# Designing a minibinder around a leucine on an HPr family protein

A leucine on one of the target's helices lay at the centre of the site, with binder side chains gathered around it. The target was an HPr family phosphocarrier protein from Candidatus Egerieicola, and the binder was a helical miniprotein of 78 residues. All structures were computed, and every verdict on binding was predicted from a modelled interface rather than measured.

Target sequence: MHRYQVLFKDTKDVSDFVNIAMEYSMDMDIVLQRQMVDGKSFLGIASLLSRYRSEPLCLACAEKNPEFERRITRFLAA

Starting binder: NSNKSKKEKMEEYAEVILPYALLFVEDQMKDSPEKAKKKAKALLKDFRKKIMEIIKNGGDEKDAEKVAKEFESKVRKL

This is the structural model for those sequences.
Amino acid sequence: MHRYQVLFKDTKDVSDFVNIAMEYSMDMDIVLQRQMVDGKSFLGIASLLSRYRSEPLCLACAEKNPEFERRITRFLAA
Amino acid sequence: NSNKSKKEKMEEYAEVILPYALLFVEDQMKDSPEKAKKKAKALLKDFRKKIMEIIKNGGDEKDAEKVAKEFESKVRKL
């Protein structure tokens, strides 16, 4: 499992992220505390954000893909 | 979480997810032809109906997540 901290400021960020994620076949999960949703589900991620405002989320990817990593750089929490 | 009934949890999920489903459709269809926008509105209406039926029939968030992902997929194909 390859893990990243991601931060989404609004639903536009979620939409942009999901559109990128949908281009890759690898499994992706978004995890916060004890909740896990499909990383390719806009509604799943949005439901987490409504509960846990302004917290970084854990993105867990089944594979390491350098192109994907580059494309999601603006969502990565510093 | 054990403090709320299954139905109460589903009603809370629906209260969160239905407004976001509208936002998802608006974002996905903002540059789309009017015919596609009408189809997306019909999918949203159907999604709302399916969520309410899940609540009525005693379903859970996992049932709703499957329906939500199917809805997202249908909208993206328009």

That leucine, target Leu43, met binder Ile17 from helix 1, Phe47 from helix 2, and Ala68, Phe71 and Glu72 from helix 3. Farther out, binder Glu61 and Lys69 formed salt bridges with target Arg51 and Asp38, respectively. Each trial made replacements in the best binder so far, called the reference, and was compared with it.

## Trial 1: Val16Leu

Val16Leu, in helix 1, left predicted binding unchanged. The valine had only grazed target Ser47 and Ser50, whereas the longer leucine packed against Ser50. A small polar serine offers little hydrophobic surface, which may be why the closer contact brought no benefit. Valine was retained.

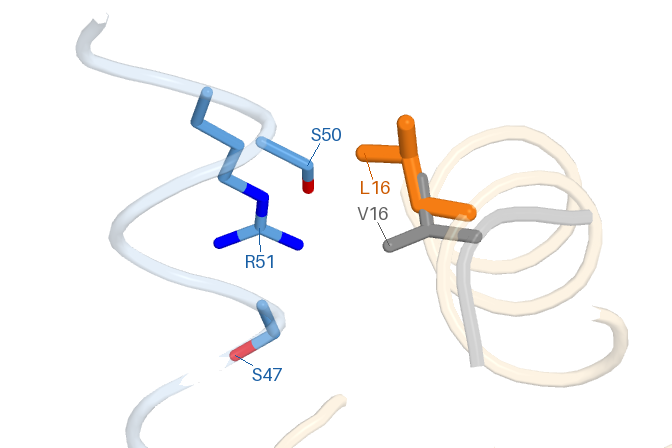
Val16Leu is shown near target Ser47, Ser50 and Arg51, with the old side chain gray, the new one orange and target residues blue. Only one of the repeated predictions is pictured each time, with dashes for its possible hydrogen bonds; only those that persist from model to model count as bonds in the text.

## Trial 2: Glu72Phe

With Glu72Phe in helix 3, the design was predicted to bind worse. The glutamate had lain against target Ser41, Phe42 and Leu43, hydrogen bonding to the serine and to the backbone of the other two. The variant could not be placed reliably on the target, plausibly because a phenyl ring cannot make those bonds. It was discarded.

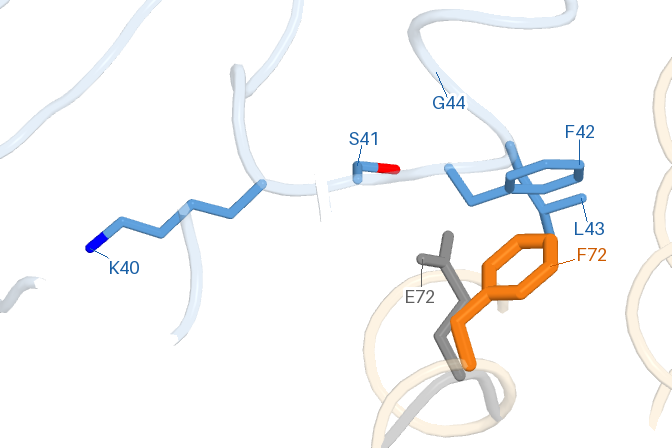
Glu72Phe is overlaid on the reference pose beside target Ser41, Phe42 and Leu43.

## Trial 3: Tyr20Lys

The predicted effect of Tyr20Lys, in helix 1, was neutral. The tyrosine had covered target Thr11 and Ala46, while lysine kept only the Ala46 contact. Its long aliphatic stem may have stood in for part of the ring. The reference kept tyrosine.

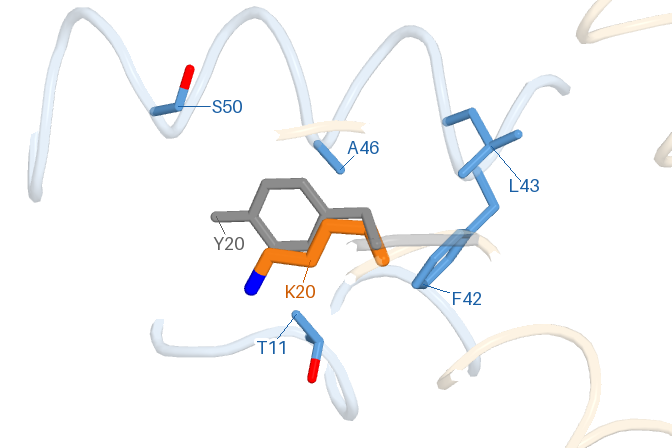
Tyr20Lys appears with target residues including Thr11, Phe42 and Ala46.

## Trial 4: Glu72Arg

Predicted affinity fell with Glu72Arg, and the replacement was dropped. No dependable binding arrangement emerged. Glutamate can accept hydrogen bonds from backbone amides such as those of target Phe42 and Leu43, whereas the longer, positive arginine is a donor. Polarity alone therefore seemed insufficient at this helix 3 position.

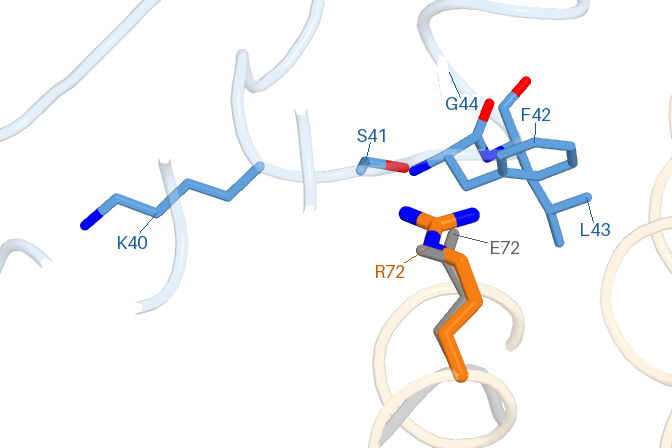
Glu72Arg is superimposed on the reference pose next to target Lys40 through Gly44.

## Trial 5: Ala21Leu + Asp27Ala + Ala68Glu + Arg76Gln

Ala21Leu + Asp27Ala + Ala68Glu + Arg76Gln reduced predicted binding. In helix 1 of the reference, Ala21 had brushed target Leu43 and Asp27 had hydrogen bonded to target Ser15. In helix 3, Ala68 had rested on Leu43, while Arg76 had bonded to target Asn19 and lain against Met22.

The variant's position on the target was uncertain. Added bulk or charge near Leu43 could have been responsible, as could the removal of polar contacts, but no single replacement could be blamed. None was kept.

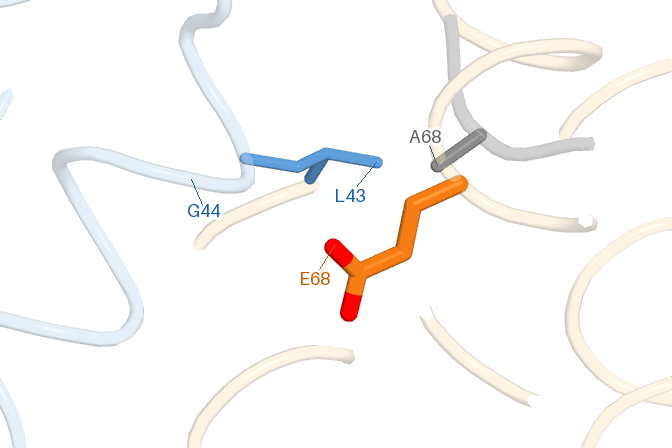
Ala68Glu is shown beside target Leu43 and Gly44.

## Trial 6: Tyr20Val + Gln28Val + Phe71Glu + Glu72Val

For Tyr20Val + Gln28Val + Phe71Glu + Glu72Val, the predicted effect was negative. In helix 1, Tyr20 had covered target Thr11 and Ala46, and Gln28 had just reached target Asn19. In helix 3, Phe71 had pressed on target Leu43 beside the hydrogen bonds of Glu72.

The set yielded no convincing complex and was rejected. Removing those bonds while putting a charge near the leucine was a plausible cause, although the individual effects were not separated.

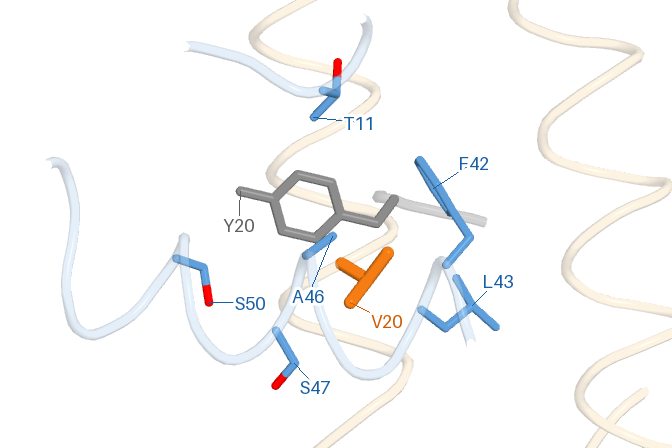
Tyr20Val is drawn with target residues including Thr11, Leu43 and Ala46.

## Trial 7: Glu61Ser

Predicted affinity held steady with Glu61Ser in helix 3. The salt bridge to target Arg51 disappeared, and the short serine found no lasting partner. Exposed charge pairs compete with water, so this one may have contributed little in this design. Glutamate stayed in the reference.

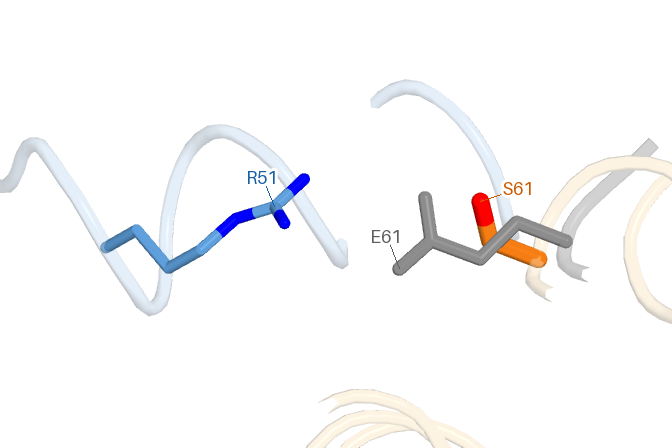
Glu61Ser is shown with target Arg51.

## Trial 8: Glu65His

Glu65His, in helix 3, improved predicted binding and gave a new reference. The glutamate had made no consistent contact, but histidine settled against Val37 on a target strand. A flat, mostly neutral ring probably suited that hydrophobic side chain better than a carboxylate did. The gain came even though binder Arg76 lost its hydrogen bond to target Asn19.

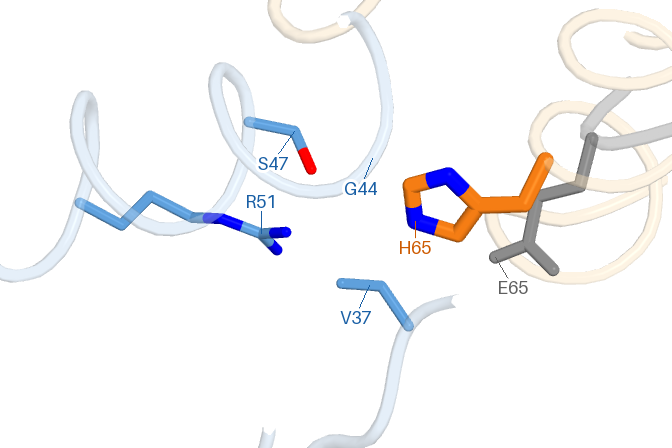
Glu65His appears among target Val37, Gly44, Ser47 and Arg51.

## Trial 9: Glu72Gln

The Glu72Gln variant was predicted to bind about as well as the reference. Glutamine preserved the hydrogen bonds to target Ser41 and the backbone of Phe42 and Leu43, though it no longer packed against Phe42. Set beside the phenylalanine and arginine trials, this suggested that a hydrogen bond acceptor of suitable reach mattered more than negative charge. Glutamate was retained.

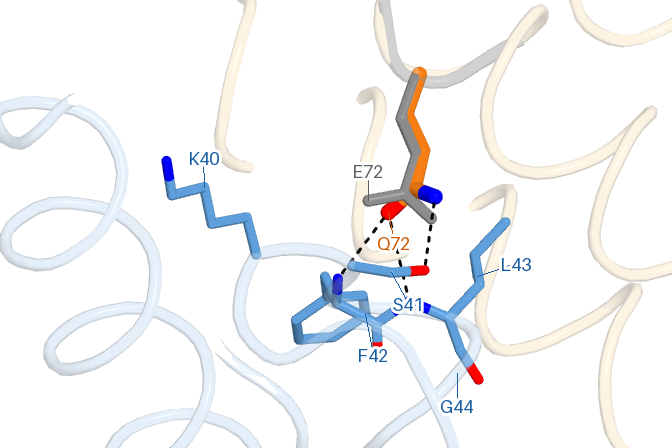
Glu72Gln is drawn beside target Ser41, Phe42 and Leu43.

## Trial 10: Ala68Asn

Predicted affinity rose with Ala68Asn in helix 3, and the replacement was carried forward. Both side chains rested on target Leu43, while binder Ala21 lost the packing it had by then made against that leucine. The somewhat larger, uncharged asparagine may have filled the space more snugly, but the contacts offered no clear explanation.

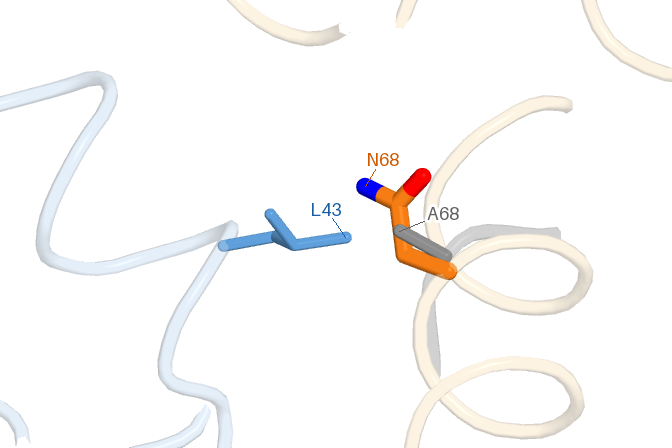
Ala68Asn is shown next to target Leu43.

## Trial 11: Leu23Ile

Leu23Ile, in helix 1, had a positive predicted effect and joined the reference. Leucine had skimmed target Thr11, and isoleucine lightly touched both Thr11 and Phe42. Moving the branch closer to the backbone changed the shape while preserving hydrophobicity, but such faint contacts did not account for the gain.

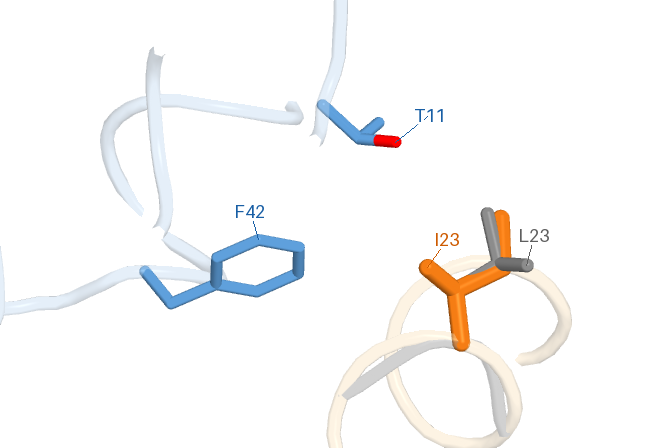
Leu23Ile appears with target Thr11 and Phe42.

## Trial 12: Tyr13Phe + Val16Gln + Phe47Tyr + Ile51Met

The design carrying Tyr13Phe + Val16Gln + Phe47Tyr + Ile51Met was predicted to bind better and became the reference. In helix 1, Tyr13 had only grazed target Ser47 and Arg51, whereas phenylalanine packed against Ser47. Binder Val16, which by then rested on target Ser50, gave way to a glutamine that merely brushed Ser50 and Arg51. In binder helix 2, Tyr47 touched target Leu43 more lightly than Phe47 had, and neither Ile51 nor Met51 engaged the target consistently.

Elsewhere, binder Ile17 gained packing against target Ala46 and Ser47, as did binder Ile23 against target Thr11. Helix 1 may thus have seated more closely, but no one replacement could take the credit.

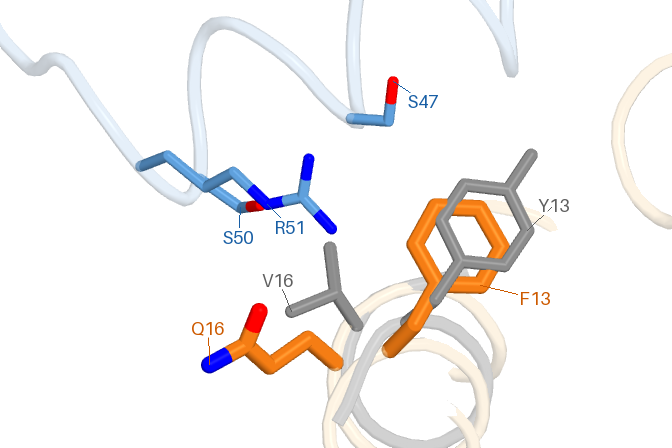
Tyr13Phe + Val16Gln is shown near target Ser47, Ser50 and Arg51.

## Trial 13: Phe13Asp

Predicted binding was reduced by Phe13Asp in helix 1. The ring had lain against target Ser47, whereas aspartate held no stable contact. Binder His65 regained its contact with target Val37, which had lapsed in the reference, but this did not compensate. A short, charged side chain probably could not cover the target helix as the ring had, and phenylalanine stayed.

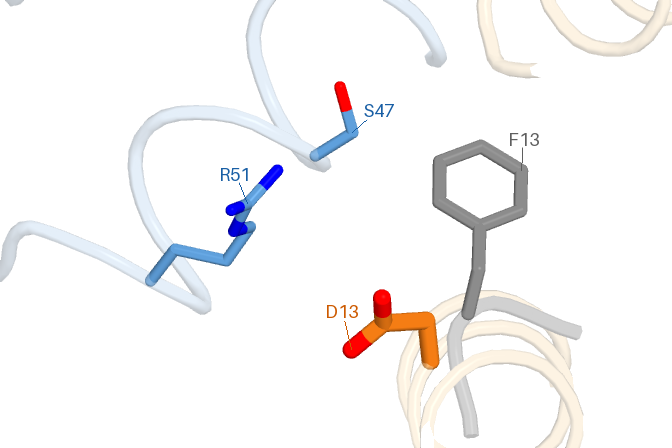
Phe13Asp is drawn with target Ser47 and Arg51.

## Trial 14: Lys56Asp

Lys56Asp made no appreciable difference to predicted affinity and was not adopted. Neither side chain at this helix 2 position had a persistent target contact, which probably explained why the charge reversal was tolerated.

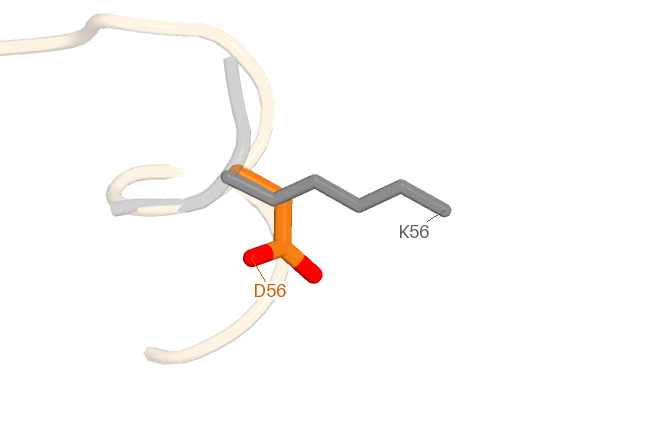
Lys56Asp is shown with no target residue near enough to draw.

## Trial 15: Glu61Ser

Made on the current reference, Glu61Ser caused predicted affinity to fall sharply. As in trial 7, the salt bridge from helix 3 to target Arg51 vanished. This time helix 1 also suffered: binder Phe13 lost its packing on target Ser47, and binder Ile17 lost its packing on target Leu43 and Ala46.

The bridge may have come to steady the arrangement of helix 1 that developed in the intervening trials. A replacement tolerated in one design was thus costly in a close relative, and glutamate was kept.

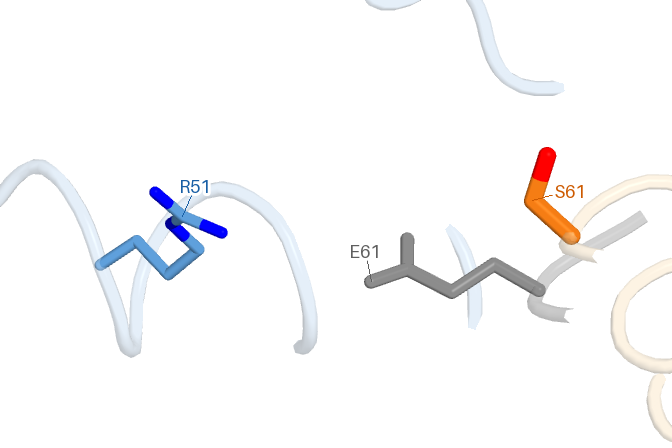
Glu61Ser appears beside target Arg51.

## Trial 16: Lys7Arg

With Lys7Arg, predicted binding was unchanged. The replacement conserved a positive charge early in helix 1, where neither residue made sustained contact with the target. Lysine remained.

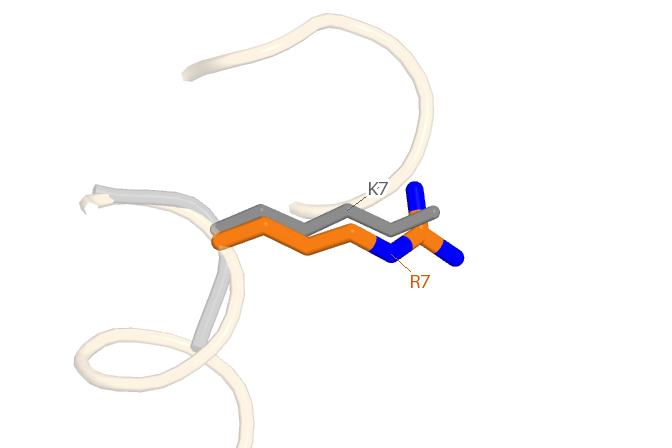
Lys7Arg is shown with no target residue within drawing distance.

## The resulting design and what the predictions favored

The best design was the reference established in trial 12, which was predicted to bind far better than the start and had a confidently modelled interface. It carried Tyr13Phe + Val16Gln + Leu23Ile + Phe47Tyr + Ile51Met + Glu65His + Ala68Asn.

Final binder: NSNKSKKEKMEEFAEQILPYALIFVEDQMKDSPEKAKKKAKALLKDYRKKMMEIIKNGGDEKDAHKVNKEFESKVRKL

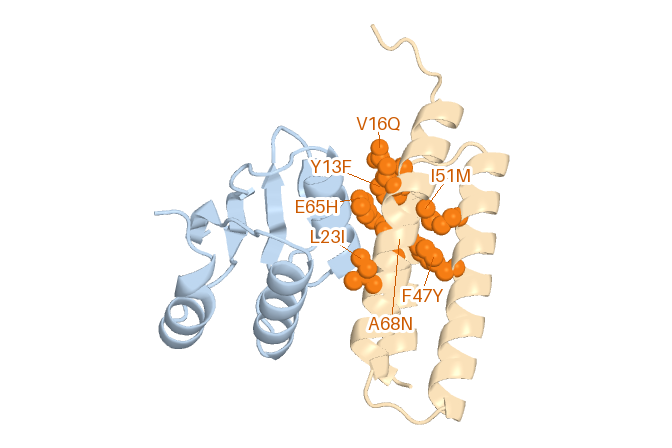
The whole final complex is shown with the target pale blue, the binder pale orange and side chains that differ from the start as orange spheres.

The predictions favored an uncharged, largely hydrophobic enclosure for target Leu43, supplied by binder Ile17, Ala21, Asn68 and Phe71. Next to it, binder position 72 was best served by glutamate or glutamine, either of which could hydrogen bond to target Ser41 and the backbone of Phe42 and Leu43.

Along helix 1, the favored design laid aromatic and branched side chains across the target's helices: binder Phe13 on Ser47, Ile17 on Ala46 and Ser47, Tyr20 on Thr11 and Ala46, Ile23 on Thr11, and Phe24 on Phe42. Position 20 also tolerated lysine in the starting design. In helix 3, histidine was preferred to glutamate at position 65, although its contact with target Val37 did not persist in the final model.

At the rim, binder Glu61 paired with target Arg51, Lys69 with target Asp38, and Asp27 with target Ser15, while Arg76 rested on target Met22. Of these, only Glu61 was tested alone, and its predicted importance depended on the surrounding design.

Replacements away from the interface, at binder positions 7 and 56, offered no predicted gain. The predictions argued against phenylalanine or arginine at 72, aspartate at 13, and serine at 61 in the refined interface. They also suggested caution with acidic residues at 68 or 71, next to target Leu43, though those were tried only alongside other replacements.